User: The target is a PAAR motif-containing protein from Comamonadaceae.

Target sequence: MTTVVSSEPSAAVIERQTSVVVTREGGKTHVVQQPAPPQVVVTRGIPGPEGKRGPVGPAGDAITVKVGPSPISGHSVVACNAQGELIAADSTIPSHRGAVLGVVADAYSPGDDAVVQTGFVLEHSGWTWAPGPVLVGLAGQLAQAPPAGALFAQVIGQALSATRILIDINPPITLA

Starting minibinder: SPIRLPPMEGLSEEEMAELEAEFYEAVERGLDSGELSIEEAKAAFRRFQRRYMAWARRRRERQ

The predicted pose of the binder on its target:
């Protein structure tokens, strides 16, 4: 019998039992997670009025978060720190598990209000992805495989082509 | 309309790689044409991953 004392970290985390399969075939990473107990994710705000876009496009949910003490590079995966501020997400940092929010398209300075994409087709001409899942890497970097020392694997999107990612924030999977 | 996946049972690794490539192209095309919403694309990827993992598990069990 385990007595549970509710002590929440910087993100809403629910203890769960999962079966985790991380598969690498042909240099691609596949991560599968069994259904987890419900998590409470608070998404605030909706994008303000936007100009006309295509009939169906990459428009999706976004949230606005104040940037913490360090700048954020464009096209970075980001998390929320203990103060509720935006920081670069890193899969080797324990407190970032469960705190990942999404991806930013632009660069931001400390204290800026950043737009964080959670359901958007993001394009960057500098990308050269292979089709496949895209995960949280190191220090805000996106990756196609968990980096050495990763404590969790978390798919945050799918590379549709070399320069385009469908952003889709999946639950993290703890690595042994 | 949602993307339907063909049966994956019995596919070789090469056939699965071809199917995966075709799937990614179809999702991108559907999003670009407006025939597929963002939410439908997300659902399609999650469905593909589950069926892919079932296929991979069955191949391991045959060893």
């Amino acid at each position: 019998m385990t007595t549970v004392v509710s002590s929440e970290p910087s993100a809403a985390v629910i203890e769960r039992q999962t079966s985790v399969v991380v598969t690498r075939e042909g240099g691609k990473t596949h991560v599968v997670q069994q259904p987890a107990p419900p998590q409470v994710v608070v998404t605030r705000g909706i994008p303000g009025p936007e100009g006309k876009r295509g009939p169906v496009g990459p428009a999706g949910d976004a949230i606005t978060v104040k940037v913490g003490p360090s700048p954020i590079s464009g096209h970075s995966v980001v998390a929320c720190n203990a103060q509720g501020e935006l920081i670069a997400a890193d899969s080797t940092i324990p407190s970032h598990r469960g705190a990942v929010l999404g991806v930013v398209a632009d660069a931001y300075s400390p204290g800026d209000d950043a737009v964080v994409q959670t359901g958007f087709v993001l394009e960057h001409s500098g990308w050269t992805w292979a089709p496949g899942p895209v995960l949280v890497g190191l220090a805000g970097q996106l990756a196609q495989a968990p980096p050495a020392g990763a404590l969790f694997a978390q798919v945050i999107g799918q590379a549709l082509s070399a320069t385009r990612i469908l952003i889709d924030i999946n639950p993290p999977i703890t690595l042994a | 309309s949602p993307i339907r996946l063909p049966p994956m049972e019995g596919l070789s690794e090469e056939e699965m790689a071809e199917l995966e490539a075709e799937f990614y192209e179809a999702v991108e095309r559907g999003l670009d044409s407006g025939e597929l919403s963002i939410e439908e694309a997300k659902a399609a990827f999650r469905r593909f991953q589950r069926r892919y993992m079932a296929w991979a598990r069955r191949r391991r069990e045959r060893q």

All structures and binding effects here are computed by a model rather than measured.

The first candidate is Q49→L + M53→K, in the binder's second helix. What happens?

Reply: Binder Q49 grazes target V31 and Q158, while M53 rests against target V32. The candidate is predicted to bind more weakly, so the starting design remains the current lead. In a different pose, L49 only brushes target P133 and Q158, and K53 target I173. Losing the methionine's nonpolar contact may contribute.

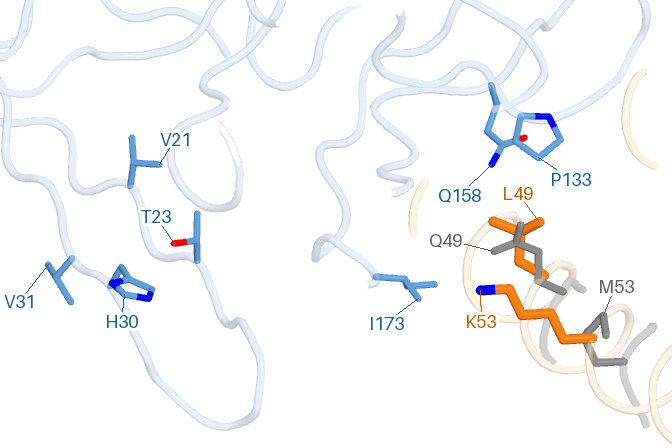
Q49→L + M53→K, with old side chains in gray, new ones in orange, and target residues including V31, P133, Q158 and I173 in blue. Throughout, dashed lines are the polar contacts of just the one model drawn; the discussion ignores those that don't recur across predictions.

User: What about E25→A + R62→A, one in each helix?

Reply: Neither original residue has a steady target contact. Binding is predicted to be tighter, and this becomes the current lead. The pose shifts, but neither alanine engages the target, so their contacts do not explain the gain.

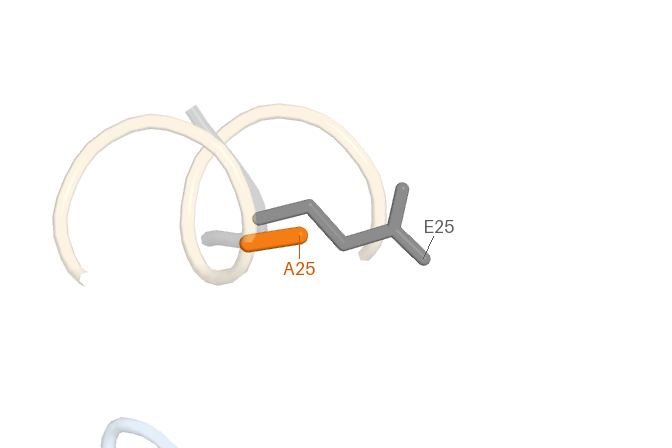
E25→A, with no target residue near enough to draw.

User: And E28→I + F45→T on that lead?

Reply: First-helix E28 lies against target L160, hydrogen-bonds to S161 and forms a salt bridge with R164. Second-helix F45 covers target Q158, L160 and L166. Predicted binding is about the same, so the lead stays. I28 keeps only target L160, and T45 only Q158. The shifted pose may compensate, bringing binder Y24 and V27 onto target L160, and binder Q49 onto target P133.

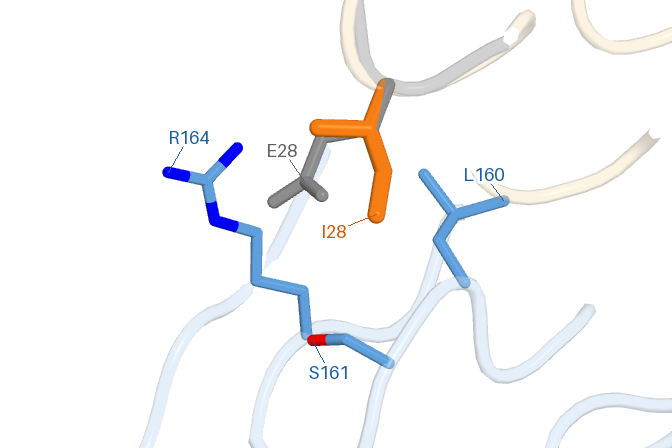
E28→I beside target L160, S161 and R164.

User: How does E9→D + Y24→R fare?

Reply: Loop residue E9 has no stable contact. Y24, in the first helix, sits against target P131, G132, Q158 and A159 and hydrogen-bonds to Q158. This candidate is predicted to bind much more weakly. The pose changes and D9 stays free. R24 still meets target P131 and G132 and hydrogen-bonds to Q158 and the A159 backbone, suggesting that polar bonds cannot replace the ring's packing.

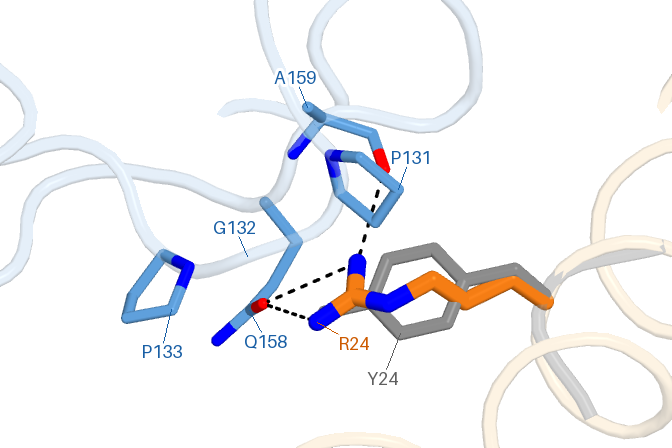
Y24→R among target P131, G132, P133, Q158 and A159.

User: What does E28→D + L31→N do?

Reply: Binder E28 engages target L160, S161 and R164, and nearby L31 skims target V121 and L160. Much weaker binding is predicted, and the model cannot place the binder reliably. Shortening the acid while making its neighbor polar may suit this partly hydrophobic patch poorly.

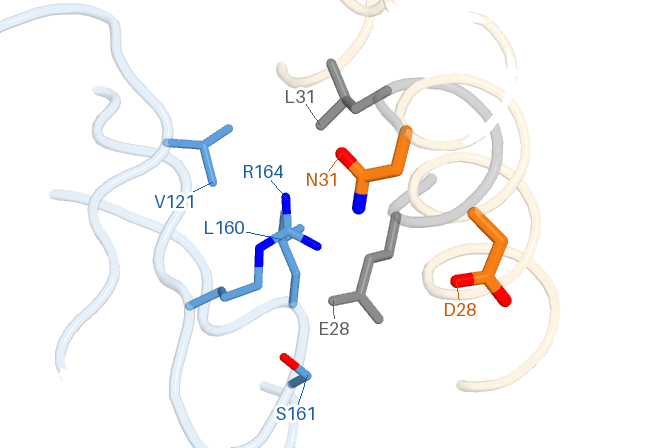
E28→D + L31→N overlaid on the earlier pose, near target V121, L160, S161 and R164.

User: What about E20→R + F45→L?

Reply: First-helix E20 has no steady partner, while F45 contacts target Q158, L160 and L166. The candidate is predicted to bind more tightly and becomes the current lead. R20 reaches target P131 and G132, and L45 retains only Q158. As the pose shifts, binder K42 trades a hydrogen bond to target T118 for packing against G119 and L166, and binder R46 bonds to the target's I169 backbone. Arginine's reach may help, though neither substitution is tested alone.

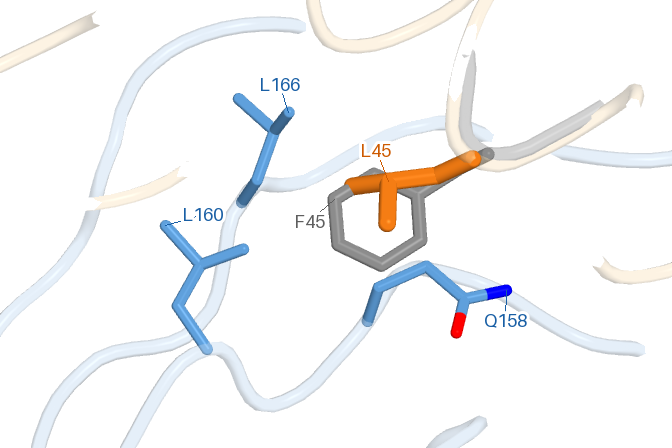
F45→L beside target Q158, L160 and L166.

User: And Y24→W + E39→M?

Reply: Y24 occupies the target patch around P131 and Q158, while second-helix E39 sits near a like charge, target D61. The pair is predicted to bind more weakly. In a new pose, W24 keeps the hydrogen bond to target Q158 but exchanges A159 for L160, and M39 has no lasting contact. The larger ring may fit less well, outweighing any relief of repulsion.

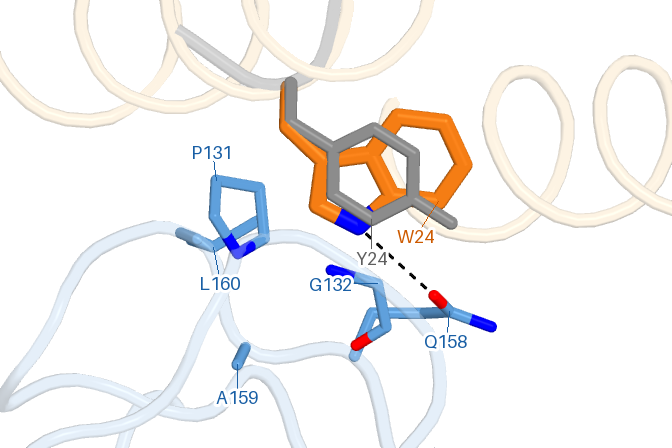
Y24→W with target P131, G132, Q158, A159 and L160.

User: What comes of Y24→D + E40→A + Q49→K?

Reply: Y24 packs against and bonds to the target's Q158 patch, second-helix E40 has no steady contact, and Q49 grazes target P133. The prediction is much weaker binding, with no dependable pose. Putting a small charged group in place of the ring is a plausible cause, although the other substitutions could contribute.

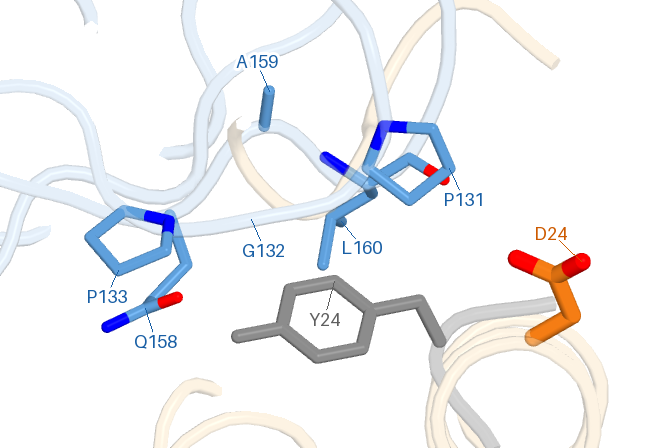
Y24→D overlaid on the earlier pose, near target P131, G132, Q158 and A159.

User: How about P2→L + R20→W + L45→F?

Reply: P2, in the N-terminal loop, has no stable partner. R20 lies against target P131 and G132, and L45 against target Q158. This candidate is predicted to bind about as tightly as the lead and is not kept. In a different pose, L2 remains free, W20 bonds to the target's P131 backbone and covers G132 and P133, and F45 regains target L160 and L166. The added contacts bring no evident benefit.

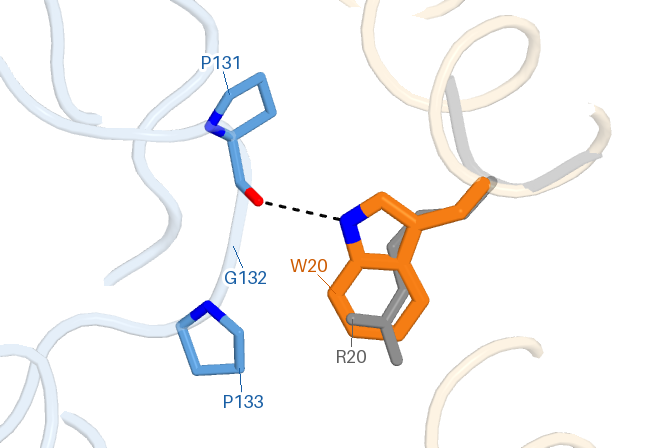
R20→W beside target P131, G132 and P133.

User: What about A41→G + R47→E + Q49→M, all in the second helix?

Reply: A41 brushes target L166, R47 has no steady contact, and Q49 only grazes target P133. The model predicts tighter binding, making this the current lead. G41 still brushes target L166 and E47 stays free, but M49 now packs against target P133, in a different pose. A flexible nonpolar side chain plausibly suits that proline ring, though its effect is not isolated.

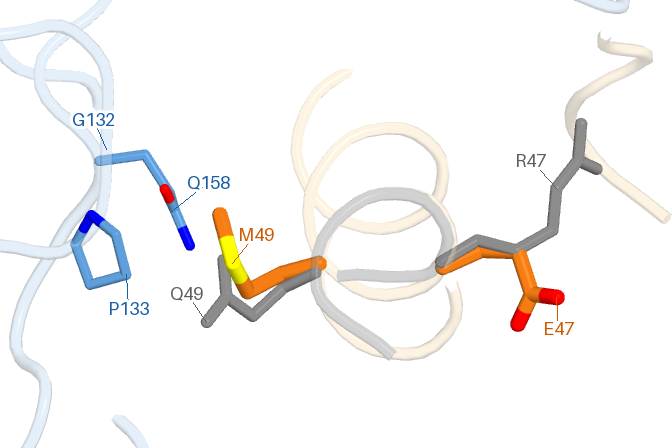
Q49→M + R47→E, with target G132, P133 and Q158.

User: And R4→Y + A44→E + L45→Y?

Reply: In this lead, loop residue R4 pairs its backbone with target V40 and V42, contacts Q39 and V41, and forms a salt bridge with E15. A44 skims target V40, and L45 meets target Q158. The candidate is predicted to bind far more weakly. Y4 pairs with target V20 and V22 instead, and binder S1, P2 and L5 lose their hold on the original strand. E44 is unengaged, while Y45 covers target Q158, L160 and L166. The loop's displacement is a likely cost.

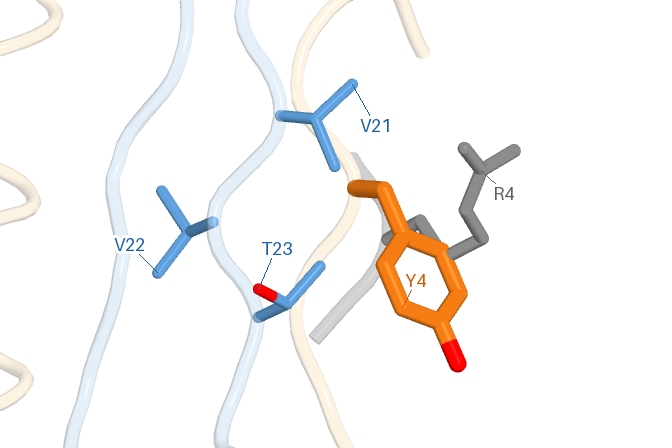
R4→Y beside target V21, V22 and T23.

User: What does P6→L + E40→G do?

Reply: Loop residue P6 rests on target V42 and R44, and E40 now touches target P38. Weaker binding is predicted. L6 moves to target T23, G40 has no steady partner, and binder R4 loses its salt bridge as S1 and P2 lose their backbone bonds. Proline's rigidity may help align the loop, and glycine may loosen the helix.

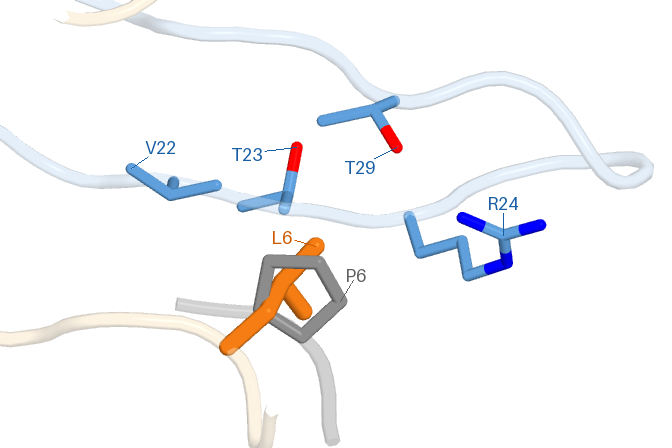
P6→L near target V22, T23, R24 and T29.

User: How does E35→Y + L36→F + E40→L fare?

Reply: In the loop between the helices, E35 contacts target I14 and bonds through its backbone to R16, while L36 nestles against target I14, P38 and V40. E40 also meets target P38. This version is predicted to bind more weakly. The new side chains settle around target Q33, and N-terminal bonds to target E15, Q39 and V40 disappear. The added bulk may fit the original site poorly.

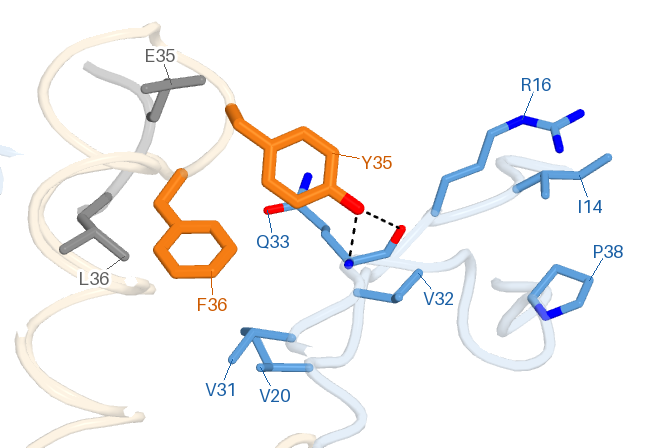
E35→Y + L36→F, with target residues including I14, R16, Q33 and P38.

User: And L36→A + I38→Y?

Reply: L36 sits against target I14, P38 and V40, and second-helix I38 against target G119 and L166. The prediction is weaker binding. Y38 reaches target F120, V121 and L166, but A36 has no stable contact, and the same N-terminal bonds are lost. Together with the phenylalanine candidate, this hints that leucine's size suits binder position 36.

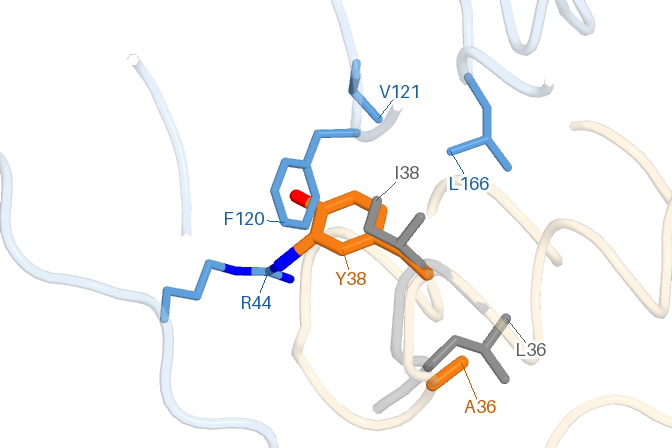
L36→A + I38→Y, with target R44, F120, V121 and L166.

User: What about L11→Y + R20→H + Y24→I?

Reply: Loop residue L11 grazes target R44, R20 bonds to the target's P131 backbone, and Y24 spans target P131, G132, Q158 and A159. The candidate is predicted to bind much more weakly. Y11 still grazes target R44, H20 only brushes target P131 and G132, and I24 meets just target L160. Binder E28 also loses its bond to target S161. Removing the tyrosine again seems the likeliest cause.

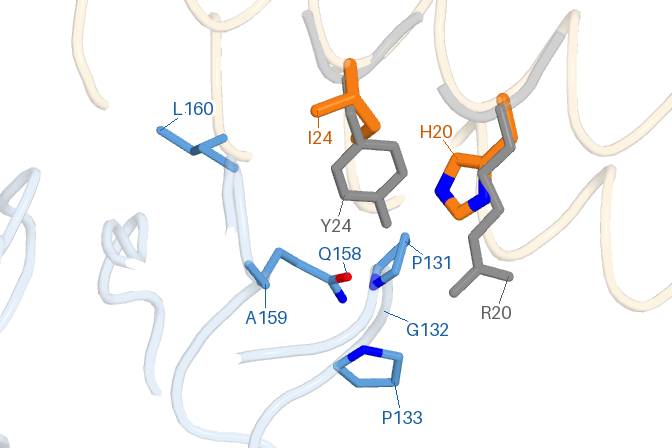
R20→H + Y24→I near target P131, G132, Q158 and L160.

User: What happens with E35→T + E40→Q?

Reply: E35 engages target I14 and R16, and E40 target P38. Binding is predicted to weaken. The pose changes, and neither replacement holds a steady contact, so the glutamates' shape or charge may help seat this region.

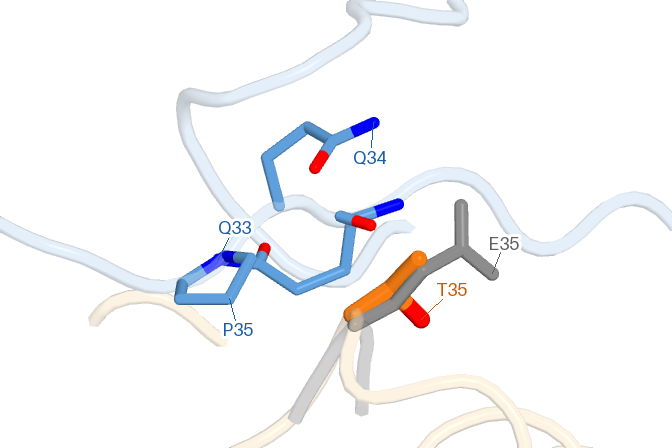
E35→T, with target Q33, Q34 and P35.

User: And L19→F + Y24→D + E28→G?

Reply: Along the first helix, L19 touches target V42, Y24 the target's Q158 patch, and E28 target L160, S161 and R164. Far weaker binding is predicted, and no reliable pose emerges. That matches the other candidate with Y24→D, pointing to the lost ring without clearing the other substitutions.

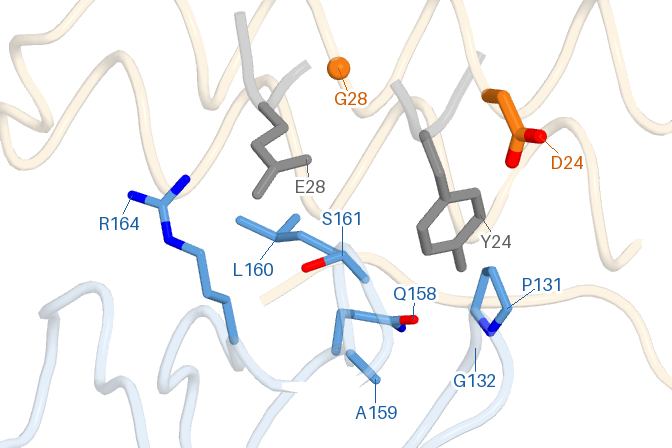
Y24→D + E28→G overlaid on the earlier pose, near target P131, Q158, S161 and R164.

User: How about I3→V + L45→F?

Reply: Loop residue I3 lightly touches target Q39 and V40, and L45 rests on target Q158. Predicted binding is essentially unchanged, so the lead stays. V3 behaves like isoleucine, and F45 adds target L160 and L166 while other contacts come and go. Binder position 45 appears to accept either side chain.

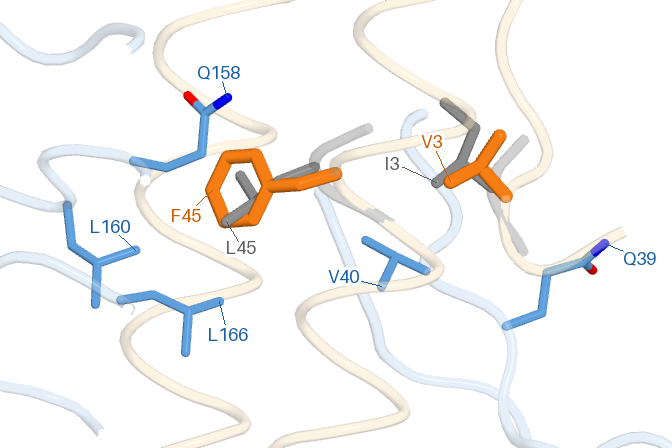
I3→V + L45→F, with target Q39, V40, Q158, L160 and L166.

User: Which design is best overall, and what does this target want?

Reply: The best carries E20→R + E25→A + A41→G + F45→L + R47→E + Q49→M + R62→A. It is predicted to bind much more tightly than the start, with a confidently modelled interface.

Final sequence: SPIRLPPMEGLSEEEMAELRAEFYAAVERGLDSGELSIEEGKAALREFMRRYMAWARRRREAQ

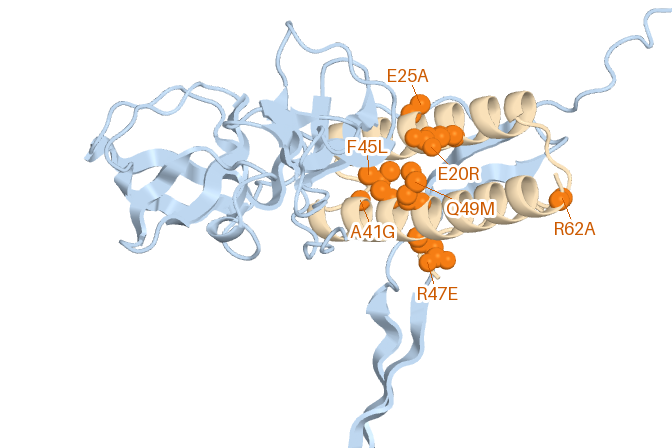
The final complex, with the target in pale blue, the binder in pale orange and side chains that differ from the start as orange spheres.

Because the substitutions come in groups, preferences at single positions are inferences. The predictions most consistently favor tyrosine at binder position 24, packed against target P131, G132, Q158 and A159 and hydrogen-bonded to Q158. Nearby, they favor a long arginine at binder position 20, reaching the target's P131 backbone, and a nonpolar methionine at 49, against target P133.

They also favor an N-terminal loop paired with the target strand from Q39 to V42, with binder R4 countering target E15 and a rigid proline at binder position 6. Medium-sized, hydrophobic L36 and the glutamates at 35 and 40 seat the binder around target I14 and P38. Binder E28 and D32 pair with target R164, and binder R46 with target D168, although one candidate gives up E28 at no net predicted cost. Leucine or phenylalanine serves at binder position 45.

The predictions disfavor replacing binder Y24, even with tryptophan, combining short polar residues at 28 and 31, resizing L36, and any change that draws the N-terminal loop off its target strand.